Binder replacements against a four helix bundle protein

The target is a four helix bundle protein from Bacillota.

Target sequence: MADSKLRDMSTEFAVKVIKVCDSVKGHYSLVNQLERSATLIGANIREAAYAHGKADFIAKLQISLKECYETEYWIELFSKAELLDADTAKELLNLCGTLRRILIASVNTAKTNKNDPTTEN

Starting minibinder sequence: DEDEEDEDEDEELTPEDLLVVLELSVIAFKEFLKDGSISKKKAKKEMKKQFKKFDKFIKKKEKDPDEDDPDSYRFKFYKELYKFIDEIEAKS

Folding the sequences together gives this model.
């Protein structure tokens, strides 16, 4: 099982962000931050697929999730600063939000022993 | 507060998105079973919770009687659930 739809979705999202960032003039340090956070979403999803153990898997997904929140912040900032048109920002926010919600659901599923009464000694 | 007349108000997971969550969960739990992080019983329970969430979601959107159509998202989800259960039972 070498591929997954989440991996594909995050890669396609990262590619879209890279192309959008290429079109933005100026503000290079902020553009670099958006590119970094957007590409780290997919990078950490891929690392989670090769995780060794539950804690490592959850940690990688949580890192990817944090990058989703950062990426959404940058997209919203770029939109409000008129560095990105509203339609493009909406599309990117929709895609990033989908990734974020999938990651949240996956982390919750992976945490199988939360509130287990047999472990509270 | 934005008006919700746009067609791109997809802040909620679609049935296809939930299949992605299921796929990732299968990958995760297979690794967790190999390293002992999860028991077979807990893995089955968590996967059934995924199906229950999906079934509740489908009930909110479906009005017609459910058909056991191989192309339906409910059938696809059910198939993945039982495929996973069969796999972990075979390892015992």

All structures and changes in binding described here are computed predictions, and none has been checked by measurement.

1. Q: What does Asp17→Asn/Ser25→Pro/Phe29→Tyr do in the binder's second helix? A: The mutant is predicted to bind about as tightly as the starting design, which remains the baseline. The replacements remove a negative charge, add a hydroxyl to an aromatic ring and introduce a proline, which tends to disrupt helices. Neither design has a reliable position on the target, so there are no contacts to compare.

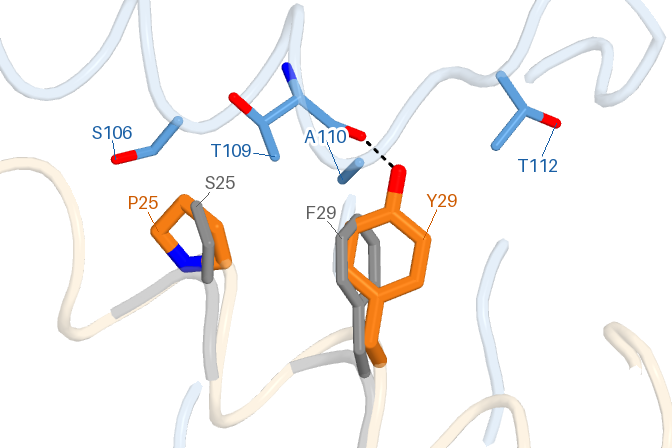
Binder replacements Phe29→Tyr and Ser25→Pro, with old side chains in gray, new ones in orange, and target Ser106, Thr109, Ala110 and Thr112 in blue. Here and below, any dashes link polar atoms that lie close in one sampled model; the text counts only contacts that most of the models share.

2. Q: What comes of reversing a charge in the binder's first helix with Glu12→Lys? A: Predicted binding is essentially unchanged, and the replacement is not kept. Where the binder sits is uncertain with either charge.

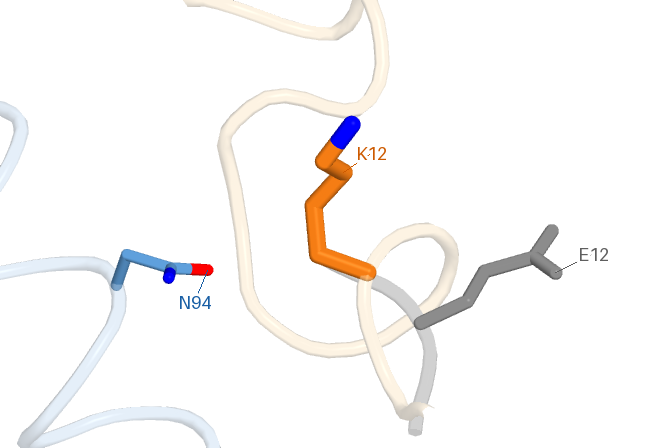
Binder Glu12→Lys with target Asn94, the old binder overlaid on the new pose.

3. Q: How does Glu11→Asn, one position earlier in that helix, compare with the baseline? A: The two are expected to bind about equally, so the baseline stays. A shorter, neutral amide in place of the acid still leaves the binder without a well-defined site.

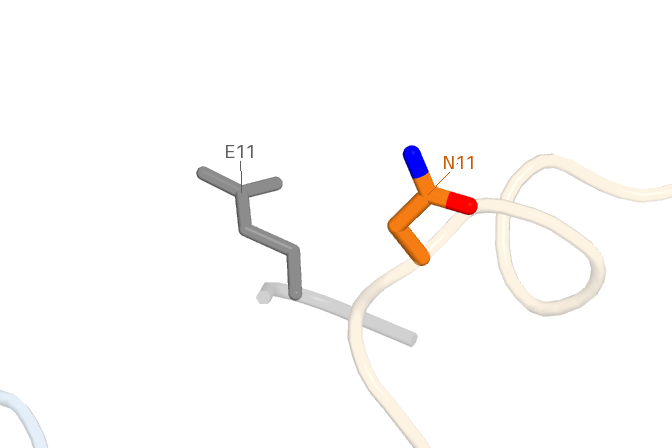
Binder Glu11→Asn, the old binder overlaid on the new pose, with no target residue near enough to draw.

4. Q: What happens with Leu13→Phe, in the loop between the binder's first two helices? A: This mutant is predicted to bind more weakly and is set aside. Phenylalanine is larger and flatter than leucine, but neither complex is modelled reliably enough to trace the loss to a contact.

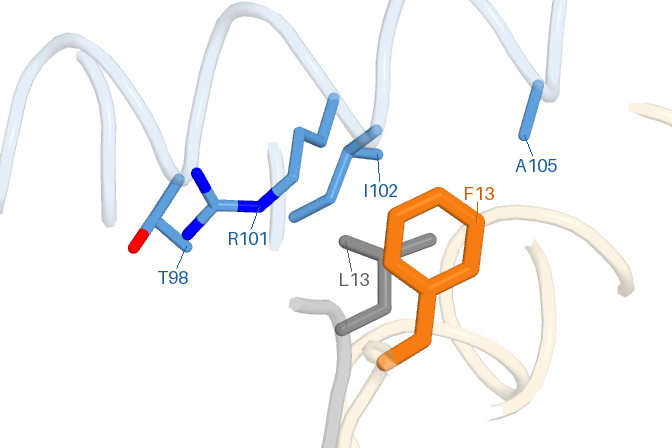
Binder Leu13→Phe with target Thr98, Arg101, Ile102 and Ala105.

5. Q: And Leu13→Met, at the same loop position? A: Weaker binding is predicted here too, and the binder keeps Leu13. Both an aromatic ring and a flexible, unbranched chain fare worse, which may mean that leucine's shape matters. No dependable contacts are available to support that idea.

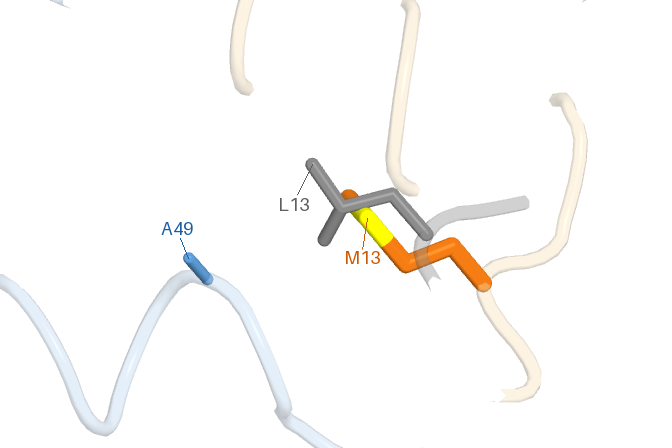
Binder Leu13→Met with target Ala49, the old binder overlaid on the new pose.

6. Q: What is the effect of Asp8→Glu/Glu12→Met in the binder's first helix? A: It makes no appreciable difference to predicted binding, and the starting design is still the baseline. One acid is lengthened and another becomes hydrophobic, yet the way the proteins meet remains unresolved.

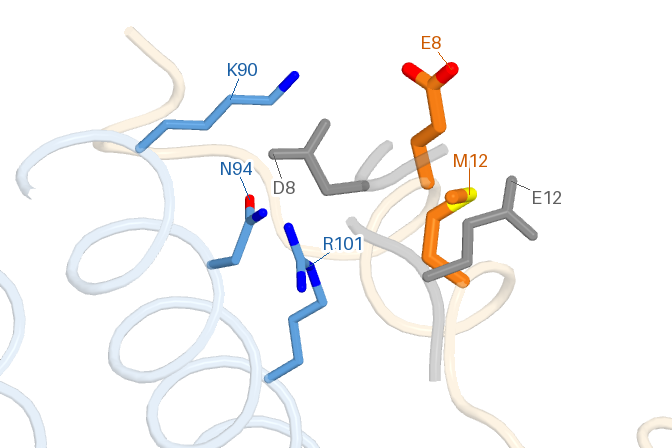
Binder Glu12→Met and Asp8→Glu with target Lys90, Asn94 and Arg101.

7. Q: What does Glu9→Val do, also in the first helix? A: The mutant is predicted to bind more tightly and becomes the baseline. The binder now has a defined position on the target, although its Val9 makes no consistent contact there. The benefit may be indirect, perhaps from easing charge repulsion in a very acidic stretch of the binder.

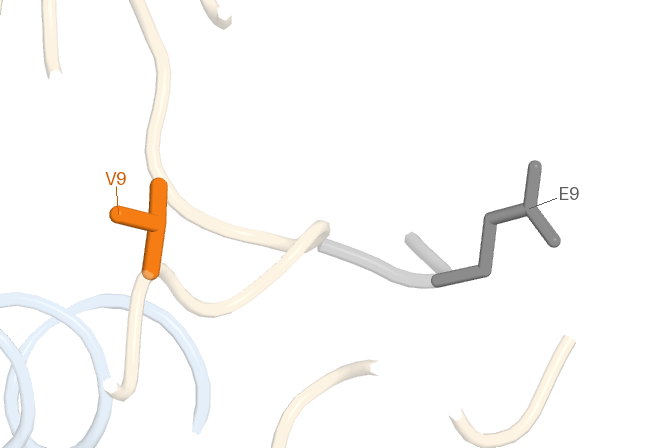
Binder Glu9→Val, the old binder overlaid on the new pose, with no target residue within drawing range.

8. Q: How does Leu24→Lys in the binder's second helix fare? A: It is predicted to bind more weakly and is dropped. Binder Leu24 rests against target Ser106, whereas the lysine mutant can no longer be placed reliably. A likely reason is the cost of burying a charge where a nonpolar side chain lay against the target helix.

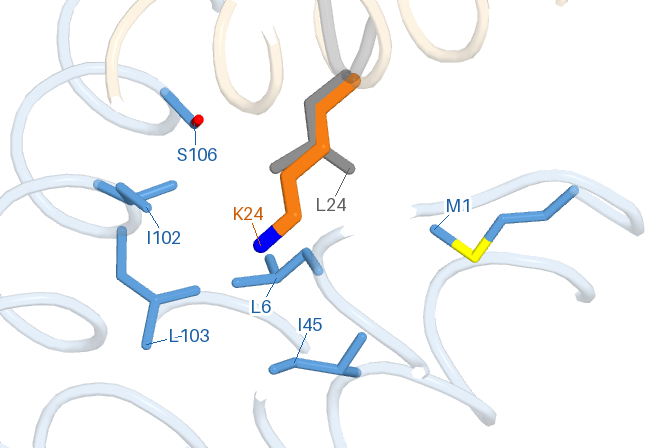
Binder Leu24→Lys overlaid on the earlier pose, with target residues including Leu6, Ile102, Leu103 and Ser106.

9. Q: What follows from Ile27→Glu/Phe32→His/Lys42→Arg, across the binder's second and third helices? A: Predicted binding weakens, so the baseline stands. Beforehand, binder Ile27 touches target Met1, binder Phe32 lies against target Lys54 and Ala110, and binder Lys42 grazes target Asn113. The mutant has no settled binding arrangement. Making two hydrophobic contact residues more polar is a plausible cause, but the three effects cannot be separated.

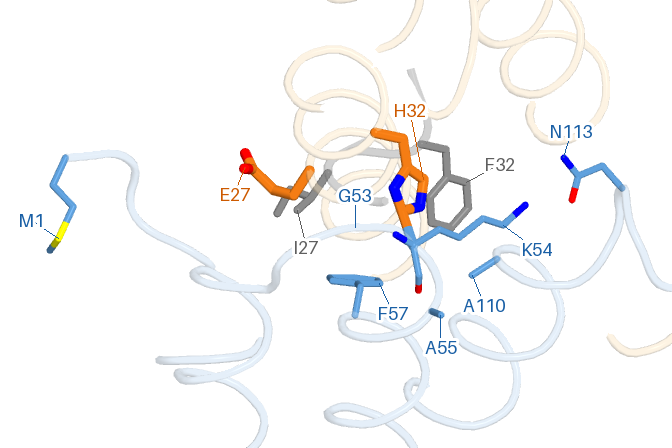
Binder Phe32→His and Ile27→Glu with target residues including Met1, Lys54, Phe57 and Ala110.

10. Q: What about Glu16→Met/Val20→Ile/Ser25→Arg, all in the second helix? A: This mutant is predicted to bind far more weakly and is discarded. In the baseline, binder Glu16 forms a salt bridge with target Lys5, binder Val20 nestles among target Lys5, Leu6 and Ile102, and binder Ser25 just reaches target Thr109. The mutant's placement is uncertain. Losing the charge pair could contribute, as could crowding by the larger side chains at 20 and 25.

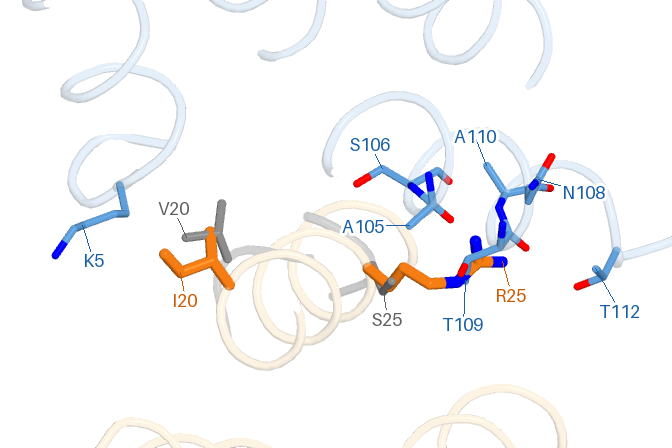
Binder Val20→Ile and Ser25→Arg overlaid on the earlier pose, with target residues including Lys5, Ala105, Ser106 and Thr109.

11. Q: How does the binder respond to Phe29→Leu/Phe32→Val/Ser37→Ala, in its second helix and the following loop? A: Much weaker binding is predicted, and none of these is kept. Binder Phe29 ordinarily covers target Asn113, binder Phe32 meets target Lys54 and Ala110, and binder Ser37 brushes target Lys54, Lys114 and Asn115. With the smaller side chains, no clear docking position emerges. The rings may supply surface that leucine and valine cannot, though neither is tested alone.

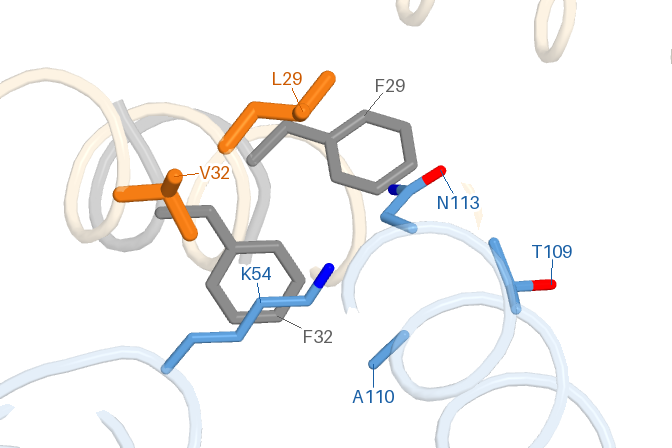
Binder Phe32→Val and Phe29→Leu with target Lys54, Thr109, Ala110 and Asn113.

12. Q: What results from Asp6→Met/Glu31→Ile/Lys91→Phe, in the binder's first helix, second helix and tail? A: The mutant is predicted to bind far more tightly, and all three replacements enter the baseline. Binder Asp6 has no lasting partner, but Met6 lies against target Leu65, Ile104 and Val107 and makes a backbone hydrogen bond to target Asn108. Where binder Glu31 only skims target Ala51 and Gly53, Ile31 sits against both and reaches target Phe57. Binder position 91 has no persistent contact before or after. The binder also shifts: its Val9 gains target Arg101 and Ala105, and its Val20 gains target Met9, while the salt bridges from binder Glu12 to target Arg101 and binder Glu16 to target Lys5 disappear. Broader nonpolar contact seems to outweigh those losses, but no single replacement can take the credit.

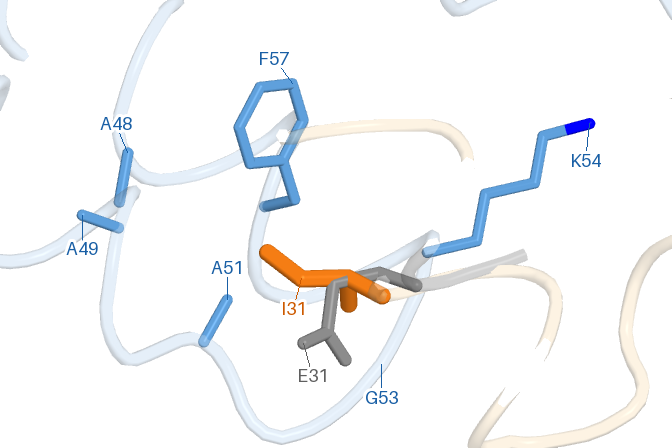
Binder Glu31→Ile with target Ala48, Ala49, Ala51, Gly53, Lys54 and Phe57.

13. Q: What does Glu46→Gln change in the binder's third helix? A: Predicted binding stays about level, and the baseline is retained. Binder Glu46 has only a glancing contact with target Thr112, while the neutral Gln46 settles against target Asn113. Meanwhile, binder Met6 loses its contact with target Leu65 and its hydrogen bond to target Asn108, so gain and loss may cancel.

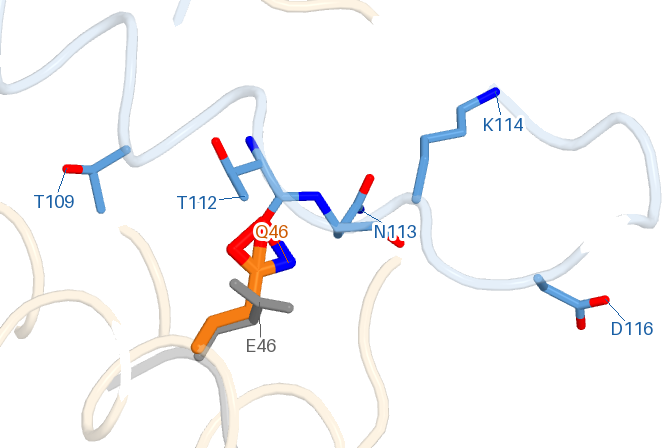
Binder Glu46→Gln with target Thr109, Thr112, Asn113, Lys114 and Asp116.

14. Q: How does that replacement fare within Asp10→Leu/Ser37→Glu/Glu46→Gln? A: The combination is predicted to bind more tightly and is carried forward. In the binder's first helix, position 10 only grazes target Ala105 with either side chain. In the binder loop, Ser37 contacts target Lys54, whereas the longer Glu37 also touches target Gly53 and hydrogen bonds to the Lys54 backbone. Binder Gln46 again meets target Asn113. Elsewhere, binder Glu12 regains its salt bridge with target Arg101, and binder Met6 trades target Leu65, Ile104 and Val107 for Ala105 and Asn108. Since Glu46→Gln alone changes little, the gain probably needs at least one of the other two replacements.

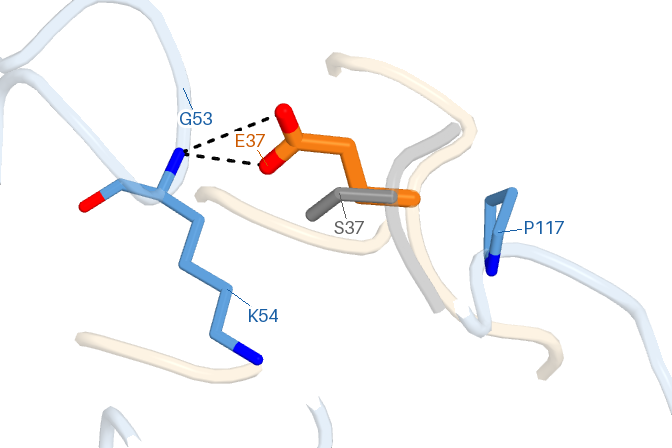
Binder Ser37→Glu with target Gly53, Lys54 and Pro117.

15. Q: What happens with Ala28→Trp/Glu37→His/Gln50→Phe, in the binder's second helix, loop and third helix? A: The mutant is predicted to bind far more weakly and is rejected. Binder Ala28 touches target Phe57, and Trp28 adds target Thr109, Ala110 and Asn113. Binder His37 gives up target Gly53 and Lys54 for a backbone hydrogen bond to target Thr118, while position 50 stays on target Thr109. Binder Asp35 loses target Gly53, although binder Glu5 and Leu24 pick up target Ile104 and Leu6, respectively. New contacts evidently need not help. The bulky tryptophan may wedge the surfaces apart, or the loosened hold around target Gly53 may be responsible.

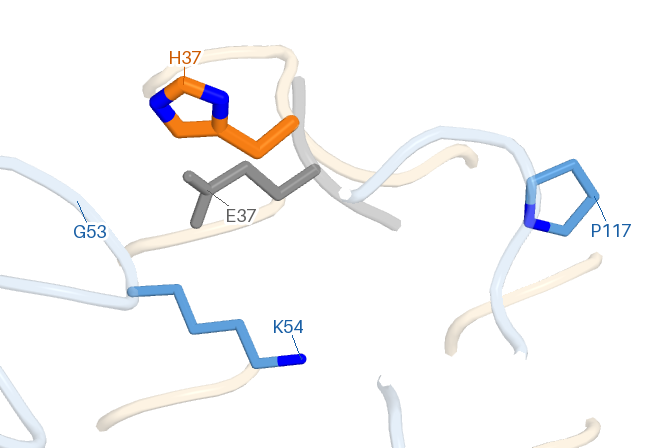
Binder Glu37→His with target Gly53, Lys54 and Pro117.

16. Q: What is the outcome of Ile27→Asn/Glu37→Ser, in the second helix and the same loop? A: Computed binding is much the same, so the baseline keeps Ile27 and Glu37. Binder Ile27 scarcely reaches target Ser4, and Asn27 has no regular partner. Binder Ser37 still touches target Lys54 but lacks the hydrogen bond to its backbone, which binder Asp35 now supplies. That handover may explain why the change is tolerated, even though binder Ile31 loses contact with target Ala49.

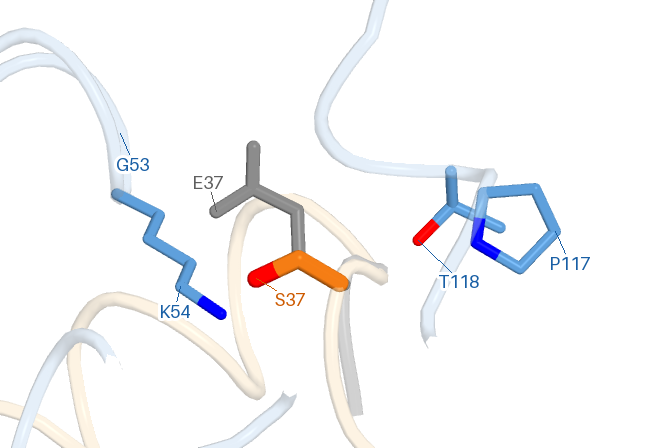
Binder Glu37→Ser with target Gly53, Lys54, Pro117 and Thr118.

17. Q: What does Leu24→Val/Gln46→Met do in the binder's second and third helices? A: Tighter binding is predicted, and the mutant becomes the baseline. Binder Leu24 contacts target Phe57, Leu61 and Ser106, while the smaller Val24 contacts target Leu6 and Ser106. Binder Met46 lies against target Asn113 as glutamine does, and binder Lys45 gains a salt bridge with target Glu120. A closer nonpolar fit or the new charge pair could account for the gain, which cannot be assigned to either replacement alone.

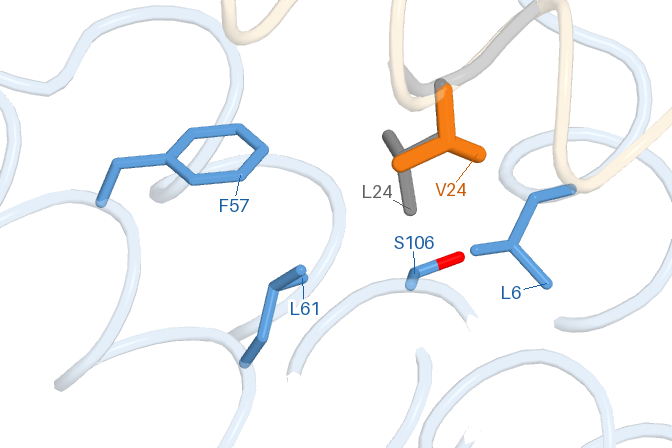
Binder Leu24→Val with target Leu6, Phe57, Leu61 and Ser106.

Mutant 17 is the best design overall and is predicted to bind far more tightly than the start, with a confidently modelled interface. It carries Asp6→Met/Glu9→Val/Asp10→Leu/Leu24→Val/Glu31→Ile/Ser37→Glu/Glu46→Met/Lys91→Phe.

Final sequence: DEDEEMEDVLEELTPEDLLVVLEVSVIAFKIFLKDGEISKKKAKKMMKKQFKKFDKFIKKKEKDPDEDDPDSYRFKFYKELYKFIDEIEAFS

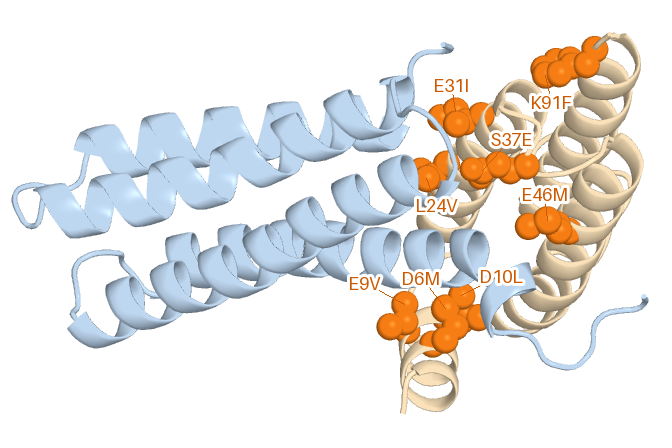
The whole final complex, with the target in pale blue, the binder in pale orange and side chains that differ from the start as orange spheres.

The predictions favor a binder whose second helix presents a nonpolar face to this target. Valines at binder positions 20, 21 and 24 cover the patch around target Leu6, Met9, Ile102, Ala105 and Ser106. A small Ala28, a branched Ile31 and an aromatic Phe32 on the binder gather around target Phe57, with binder Phe29 on target Thr109. From the first helix, hydrophobic Met6 and Val9 extend the interface along target Arg101, Ile104, Ala105 and Asn108, and from the third, Met46 meets target Asn113.

Around that core, the favored design pairs binder Glu12, Lys45 and Lys49 with target Arg101, Glu120 and Asp116, respectively. It also hydrogen bonds to the target backbone at Lys5 and Lys54 through binder Glu23 and Glu37, though binder Asp35 appears able to take over the latter bond.

The predictions disfavor lysine at binder position 24 and, at least in the starting design, phenylalanine or methionine at 13. On the less direct evidence of combined replacements, they also argue against enlarging binder positions 20, 25 and 28, placing histidine at 37, or giving up the phenylalanines at 29 and 32.